# Antibody contacts with a Rhizoctonia solani DRBM domain-containing protein

The starting design is an antibody Fv that sits against the C-terminal part of its target, a DRBM domain-containing protein from Rhizoctonia solani, covering a helix, a nearby strand and adjoining loops. All structures and binding outcomes described here are computed, not measured.

Target sequence: MAFSANPNDFVMRLNNMLQAQGRLADLSWRETNTAVIGPAHGPEWTIAALINGQEYGWGTHRTKQGARHEAARMTLRNLEMIDMVDE

Starting design: VH: EVQLVESGGGVVQPGRSLRLSCAASGFTFSKYVMHWVRQAPGKGLEWVAVINKDGTIAYYADSVKGRFTISRDNSKSTLYLQMNNLRAEDTAVYYCARGRYTDRRGSGGIGRTLDYWGQGTLVTVSS VL: QSVLTQPPSVSAAPGQKVTISCSGSSSLSENALISWYQQLPGTAPKLLIYDNNKRRSGIPDRFSGSKSGTSATLGITGLQTGDEADYYCGTLIPSTITYVFGGGTKLTVL

The two are predicted to dock like this:
Amino acid sequence: MAFSANPNDFVMRLNNMLQAQGRLADLSWRETNTAVIGPAHGPEWTIAALINGQEYGWGTHRTKQGARHEAARMTLRNLEMIDMVDE
Amino acid sequence: EVQLVESGGGVVQPGRSLRLSCAASGFTFSKYVMHWVRQAPGKGLEWVAVINKDGTIAYYADSVKGRFTISRDNSKSTLYLQMNNLRAEDTAVYYCARGRYTDRRGSGGIGRTLDYWGQGTLVTVSS
Amino acid sequence: QSVLTQPPSVSAAPGQKVTISCSGSSSLSENALISWYQQLPGTAPKLLIYDNNKRRSGIPDRFSGSKSGTSATLGITGLQTGDEADYYCGTLIPSTITYVFGGGTKLTVL
């Protein structure tokens, strides 16, 4: 039985899009944890989505999952603009 | 034969507007991402803008954001550049160029190249 | 300045070989796909090389491209006076959806 995707689950949407194109193996993530200076103390995550080593999107959030979701959102938008199928 | 023919260039005063057109033929226009690229006299190439196949998404160089608008009419096989609030530094030959998706799976990357160019139209912004 | 750096000029005699480099800044991916464009005096640019090393149909094999890491090279052998032109490298930056060109290299054939 197929599972319905949440339209706001950008990581799942990105994985599904790349899987349908036979490109999921090309996806990797770069993760960086950075200290936040100021009244709110704590690490901040910056995560980038890379496809064949090229950065397509990035996100910054207090959680790893939040940063990954923002990176996926940007990546989906940029892939749509690039239009990976030309004829 | 793929052809791209720009028009609409001319001499205008700063602060004025100008609209460029690029007539495409010899290929299915609606299947290609299109670009504008400019070249100031004696200078190198400067990318200006890109628009997706159906005209719903566009990106711009920082130097023109908020002043220029790229658009297309696929029923007329025509690309447009609306240039508002023109400045002296906008003086250039303006080229339209056809984008070609490139994909080098395995050890390669994903990219886009500009495989056909028009001959350009000159825009001069001077007092 | 430019994300892609090219020498301002190169020169050689007819029949000789030249190379033109195109180096990325530290942020340019080693997997980026570089294109090369020729602009003859008074004309529009023309695509020569795409995907780092593939010649466009109709381009003579004395034009070649290669890439190692973040550095790309256009090679031209058997130089002719008609090769005198400006040469540009270019690439797409996917994260910002911007196309960038190198500053250009003027080739003079002595």

Numbering runs sequentially along each chain rather than following an antibody scheme. Heavy-chain Val50, Asn52, Ile57 and Tyr59 surround Met81 on the target helix. Light-chain Leu92 and Ile97 pack against the target's Ile82, while light-chain Pro94 and Ser95 lie along its strand from Gln54 to Tyr56. At the edges, heavy-chain Lys53 and Asp103 form salt bridges with target Asp83 and Arg23, respectively.

Each round is compared with the working design, the best so far.

## Round 1. Light-chain position 97

Changing light-chain isoleucine 97 to tyrosine is predicted to be severely damaging. The isoleucine, in CDR-L3, packs against target Asn78, Met81 and Ile82. The variant has no reliable pose, but a long, rigid ring plausibly crowds this part of the helix.

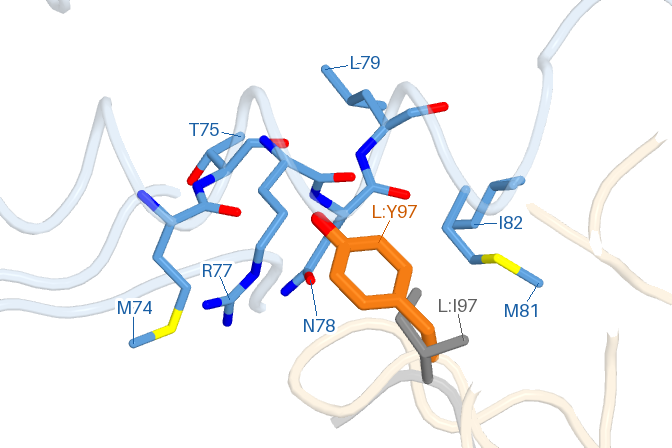
Light-chain isoleucine 97 to tyrosine, overlaid on the earlier pose near target Asn78, Met81 and Ile82, with the old side chain gray, the new one orange and target residues blue. Here and below, any dashes link polar atoms that lie close in one sampled model; only those that persist from model to model count as bonds in the text.

## Round 2. Light-chain position 97

With light-chain isoleucine 97 to phenylalanine, predicted binding is reduced. Again the packing on the helix gives way to an uncertain pose. Phenylalanine lacks tyrosine's hydroxyl, so the ring itself seems a poor fit.

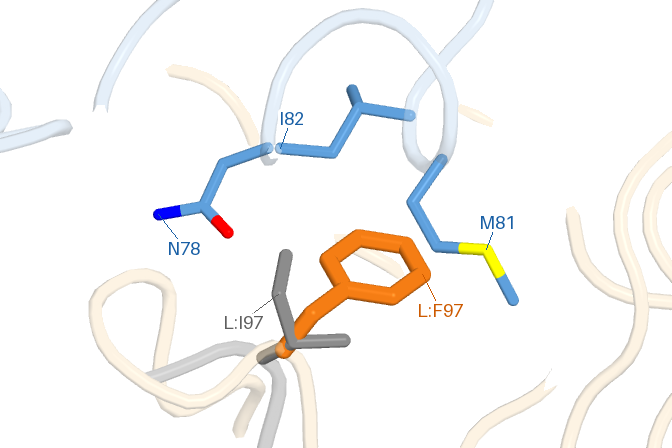
Light-chain isoleucine 97 to phenylalanine, with target Asn78, Met81 and Ile82.

## Round 3. Heavy-chain position 99

The heavy-chain glycine 99 to leucine variant is expected to be a stronger binder and becomes the working design. Glycine makes no steady contact from this CDR-H3 position, whereas leucine reaches target Ile82, probably burying more hydrophobic surface. A hydrogen bond to the target's Gly53 backbone also passes from light-chain Ser29 to Asn31.

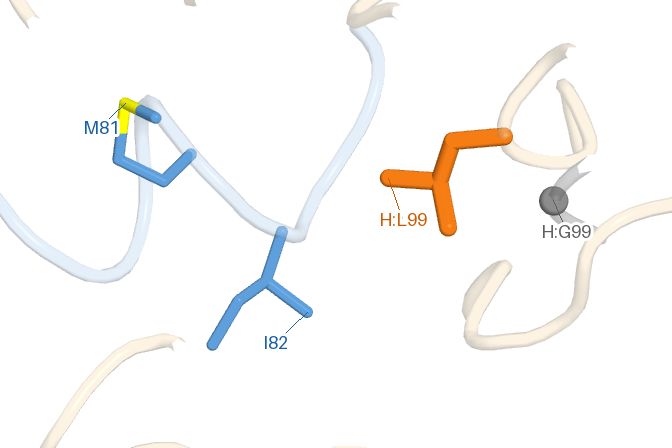
Heavy-chain glycine 99 to leucine, with target Met81 and Ile82.

## Round 4. Light-chain position 97

Replacing light-chain isoleucine 97 with glutamine sharply reduces predicted binding. Isoleucine here packs on target Asn78 and Met81, while the variant cannot be placed with confidence. Avoiding a ring is evidently not enough, perhaps because a polar amide is costly to bury beside methionine.

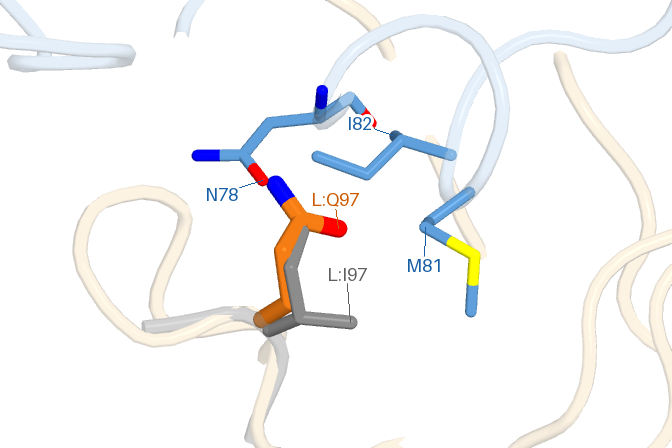
Light-chain isoleucine 97 to glutamine, overlaid on the earlier pose with target Asn78, Met81 and Ile82.

## Round 5. Heavy-chain position 99

Heavy-chain leucine 99 to tryptophan yields what is expected to be a weaker binder. Packing on target Ile82 is exchanged for a hydrogen bond to its backbone. Light-chain Asn31 and Ser95 lose contacts with target Gly53 and Tyr56, suggesting that the large indole shifts the interface. Leucine stays.

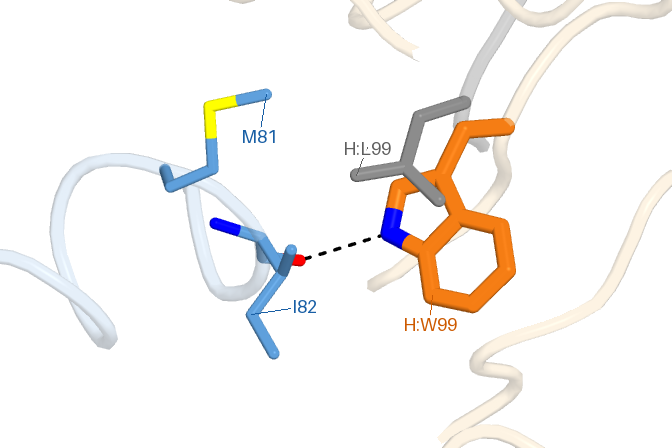
Heavy-chain leucine 99 to tryptophan, with target Met81 and Ile82.

## Round 6. Heavy-chain position 52

The replacement of heavy-chain asparagine 52 with valine is predicted to be highly damaging. This CDR-H2 asparagine packs on target Met81, and without it no dependable pose emerges. Valine is more hydrophobic, but may lack the shape or hydrogen bonding needed here.

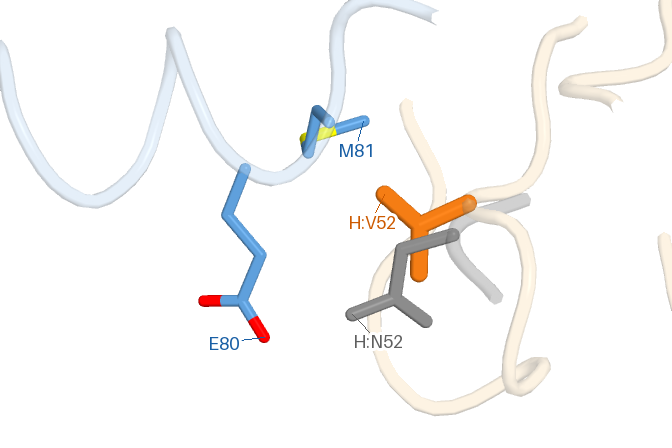
Heavy-chain asparagine 52 to valine, with target Glu80 and Met81.

## Round 7. Light-chain position 97

Light-chain isoleucine 97 to valine improves predicted binding and is carried forward. Both residues pack on target Asn78 and Met81, so the contacts do not explain the gain. Taken with the earlier replacements, it suggests a tight space suited to a small nonpolar side chain.

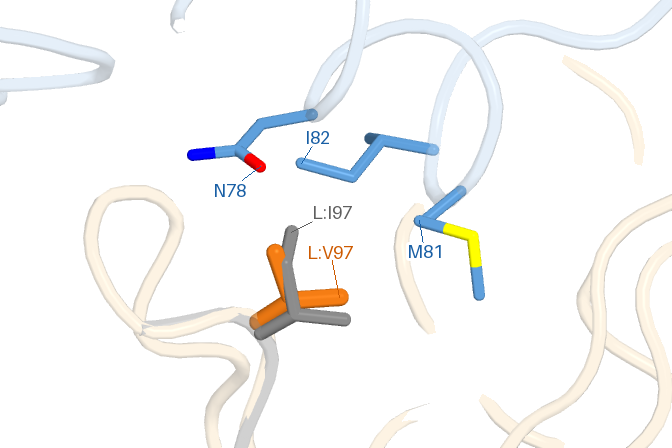
Light-chain isoleucine 97 to valine, with target Asn78, Met81 and Ile82.

## Round 8. Heavy-chain position 59

After heavy-chain tyrosine 59 to leucine, predicted binding is essentially unchanged. The CDR-H2 tyrosine hydrogen-bonds to target Arg77 and Asn78 and packs on Met81; leucine keeps none of this. New packing between heavy-chain Lys53 and target Met84 may compensate. The working design retains tyrosine.

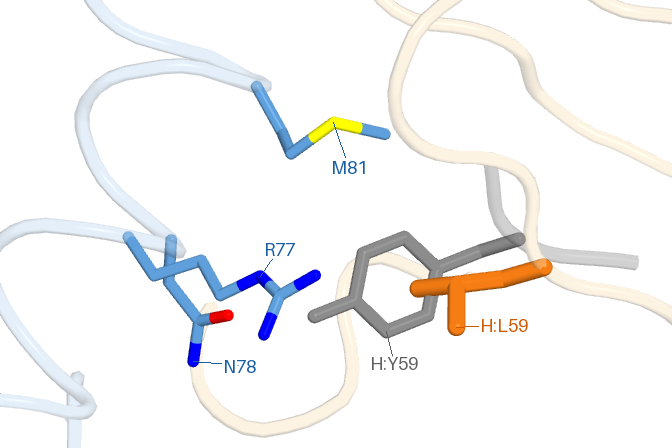
Heavy-chain tyrosine 59 to leucine, with target Arg77, Asn78 and Met81.

## Round 9. Heavy-chain positions 101 and 104, light-chain position 33

Heavy-chain tyrosine 101 to phenylalanine, heavy-chain arginine 104 to glycine and light-chain leucine 33 to arginine together give a much weaker predicted binder. Beforehand, the tyrosine packs on target Met84 and Val85, the arginine forms a salt bridge with Asp86, and the leucine grazes Gln54. The new pose is uncertain. Losing the salt bridge could matter, but no replacement is tested alone.

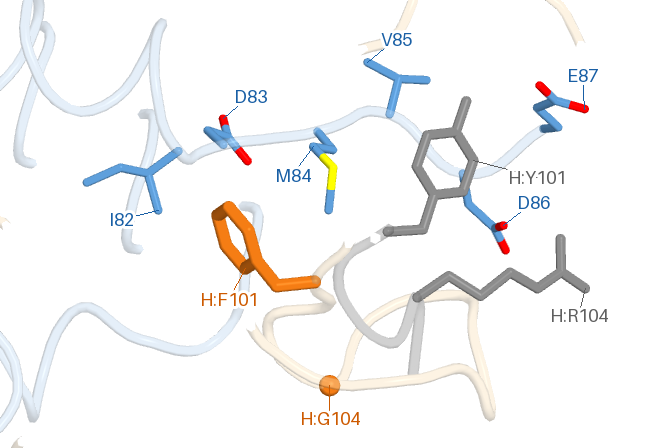
Heavy-chain tyrosine 101 to phenylalanine and arginine 104 to glycine, overlaid on the earlier pose with target Ile82 to Glu87.

## Round 10. Heavy-chain position 52

On the current working design, heavy-chain asparagine 52 to valine again greatly reduces predicted binding. The asparagine now hydrogen-bonds to target Glu80 as well as packing on Met81. Valine's side chain cannot make that bond, and the pose is once more unresolved, supporting a role for the amide.

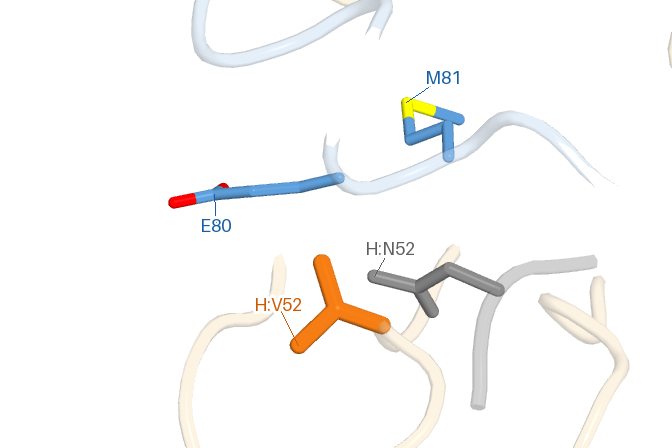
Heavy-chain asparagine 52 to valine, with target Glu80 and Met81.

## Round 11. Heavy-chain position 57

The heavy-chain isoleucine 57 to arginine variant is expected to be a far weaker binder. Arginine forms a salt bridge with target Glu80 but gives up isoleucine's packing on Arg77 and Met81, and heavy-chain Tyr59 loses its hydrogen bond to Arg77. Nonpolar cover from CDR-H2 appears more valuable here than a charge pair.

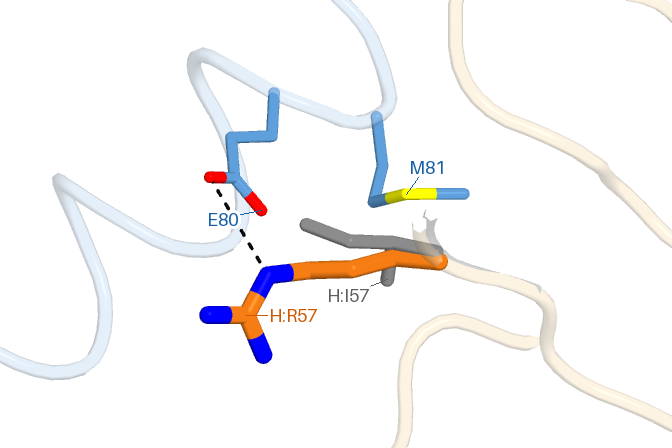
Heavy-chain isoleucine 57 to arginine, with the old binder overlaid on the new pose near target Glu80 and Met81.

## Round 12. Heavy-chain position 105

Heavy-chain arginine 105 to tyrosine is predicted to be tolerated. This CDR-H3 arginine has no steady contact in the working design, while tyrosine packs on target Gln21 and Gly22 and hydrogen-bonds to their backbones. Heavy-chain Ile110 meanwhile leaves target Arg23, possibly offsetting the additions. The replacement is not kept.

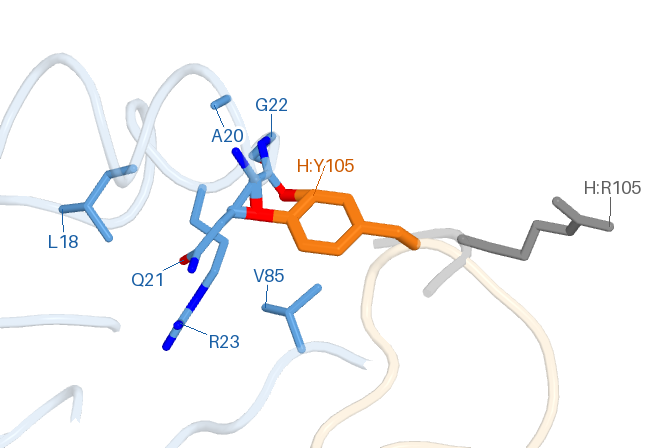
Heavy-chain arginine 105 to tyrosine, with target residues including Gln21, Gly22 and Arg23.

## Round 13. Heavy-chain position 56

With heavy-chain threonine 56 to serine, predicted binding stays about level. Neither residue steadily touches the target from this CDR-H2 position, so the methyl group seems dispensable. Heavy-chain Ile110 again leaves target Arg23 without evident cost. Threonine remains.

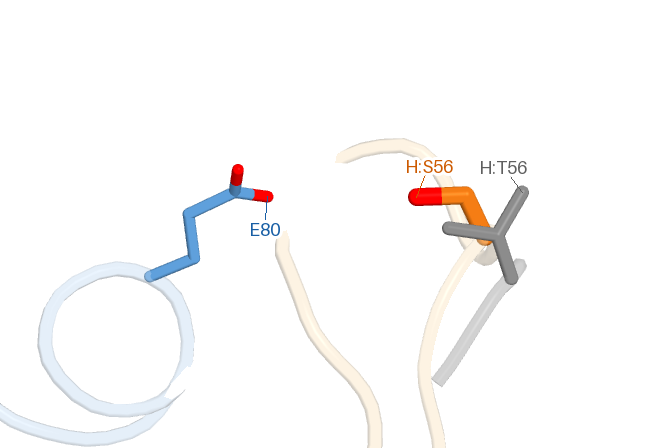
Heavy-chain threonine 56 to serine, with target Glu80.

## Round 14. Heavy-chain positions 27, 53 and 112

Three heavy-chain replacements, phenylalanine 27 to histidine, lysine 53 to arginine and arginine 112 to isoleucine, are jointly predicted to be advantageous and enter the working design. Position 27 makes no steady contact either way. Where lysine only brushes the target's tail, Arg53 hydrogen-bonds to the Asp83 backbone and packs on Met84, which heavy-chain Tyr32 now also touches.

Heavy-chain Ile112 keeps the packing on target Ile82, gives up hydrogen bonds to Gln54 and Tyr56, and removes a positive charge near Arg23. Less repulsion and a firmer hold on the tail may both help, but their contributions cannot be separated.

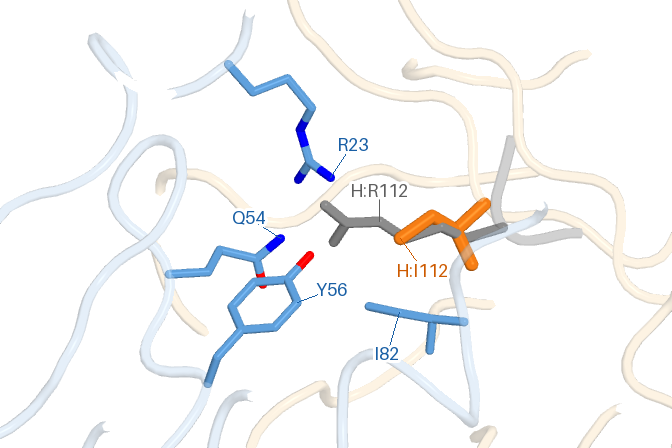
Heavy-chain arginine 112 to isoleucine, with target Arg23, Gln54, Tyr56 and Ile82.

## Round 15. Heavy-chain position 54

Changing heavy-chain aspartate 54 to serine reduces predicted binding. Serine removes a negative charge near target Glu80 but makes no steady contact, and light-chain Asn31 loses its hydrogen bond to target Gly53. Local contacts do not explain the decline; aspartate may help shape CDR-H2.

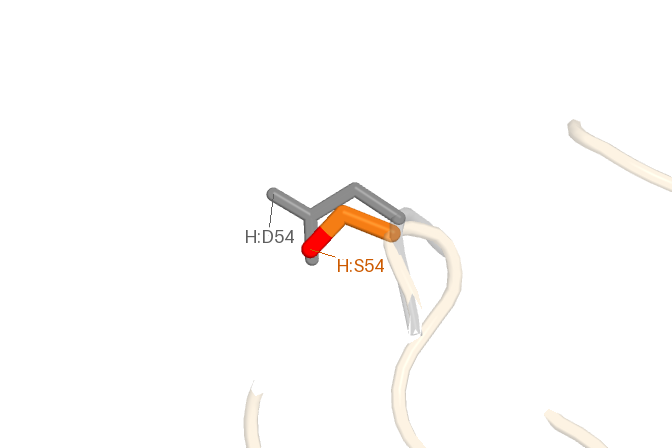
Heavy-chain aspartate 54 to serine, with no target residue near enough to be drawn.

## Round 16. Heavy-chain positions 50, 51 and 109

Combining heavy-chain valine 50 to isoleucine, isoleucine 51 to proline and glycine 109 to glutamine is predicted to be very damaging. Position 50 now only skims target Met81, as position 51 does before and after, and heavy-chain Val33 loses its packing there. Gln109 makes a new contact with target Asn52. Proline could distort the start of CDR-H2, though no single replacement can be blamed.

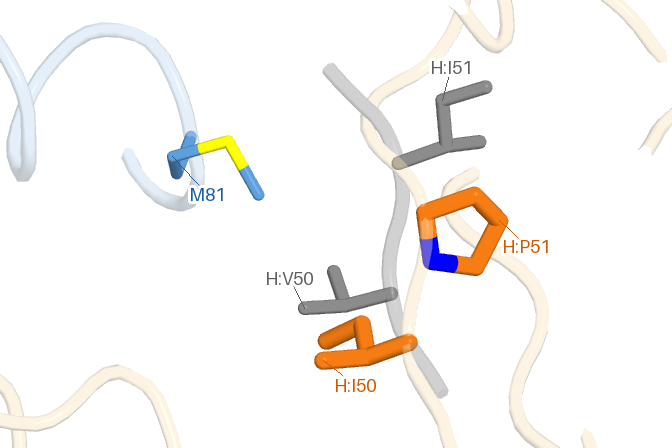
Heavy-chain valine 50 to isoleucine and isoleucine 51 to proline, with target Met81.

## Round 17. Heavy-chain position 33

Heavy-chain valine 33 to leucine is expected to make a much weaker binder. Both residues pack on target Met81 from CDR-H1, but heavy-chain Asn52 loses its hydrogen bond to Glu80 and heavy-chain Tyr32 leaves Met84. The longer side chain probably displaces its neighbours.

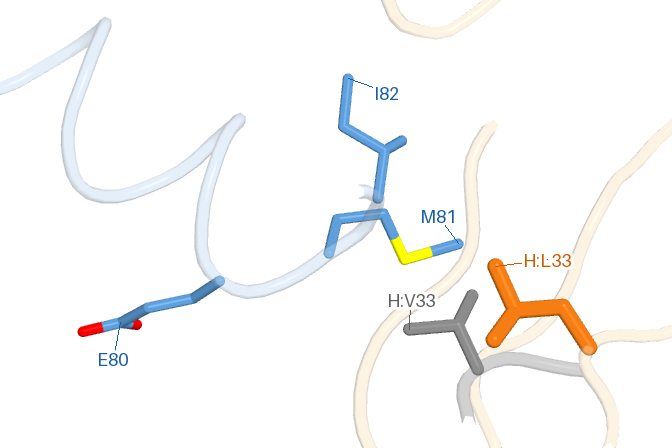
Heavy-chain valine 33 to leucine, with target Glu80, Met81 and Ile82.

## The final design and what the target favors

The best design comes from round 14 and carries heavy-chain His27, Arg53, Leu99 and Ile112 with light-chain Val97. Its predicted binding is greatly improved over the start, and its modelled interface is moderately confident.

Final design: VH: EVQLVESGGGVVQPGRSLRLSCAASGHTFSKYVMHWVRQAPGKGLEWVAVINRDGTIAYYADSVKGRFTISRDNSKSTLYLQMNNLRAEDTAVYYCARLRYTDRRGSGGIGITLDYWGQGTLVTVSS VL: QSVLTQPPSVSAAPGQKVTISCSGSSSLSENALISWYQQLPGTAPKLLIYDNNKRRSGIPDRFSGSKSGTSATLGITGLQTGDEADYYCGTLIPSTVTYVFGGGTKLTVL

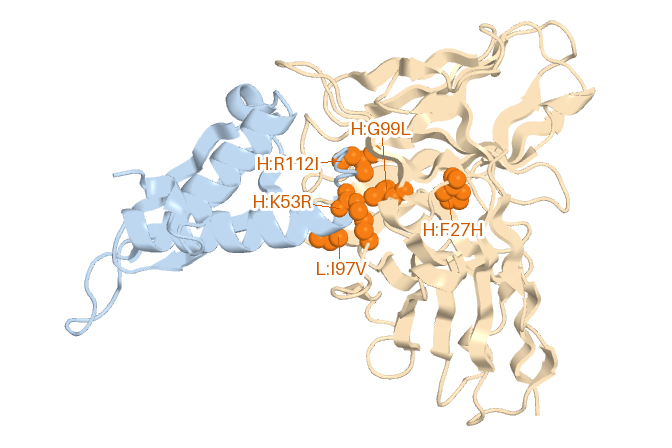
The final complex, with the target pale blue, the binder pale orange and side chains that differ from the start as orange spheres.

The predictions favor closely fitted aliphatic side chains around target Met81 and Ile82. Heavy-chain Val33, Val50 and Ile57 and light-chain Val97 cover the methionine, while heavy-chain Leu99 and Ile112 and light-chain Leu92 meet the isoleucine. Size matters: valine is preferred at heavy-chain 33 and light-chain 97, and leucine outperforms both glycine and tryptophan at heavy-chain 99.

Around this core, the predictions favor keeping heavy-chain Asn52 beside target Glu80, and heavy-chain Asp54 despite its charge. Light-chain Pro94 and Ser95 provide backbone hydrogen bonds to the target's helix and strand, though neither is varied. Heavy-chain Arg53 and Ile112 are supported only as part of a group, and heavy-chain positions 56, 59 and 105 tolerate the replacements tried.

The changes predicted to be worth avoiding are rings or glutamine at light-chain 97, extra bulk at heavy-chain 33, valine at heavy-chain 52, and trading the hydrophobic packing of heavy-chain 57 for a salt bridge.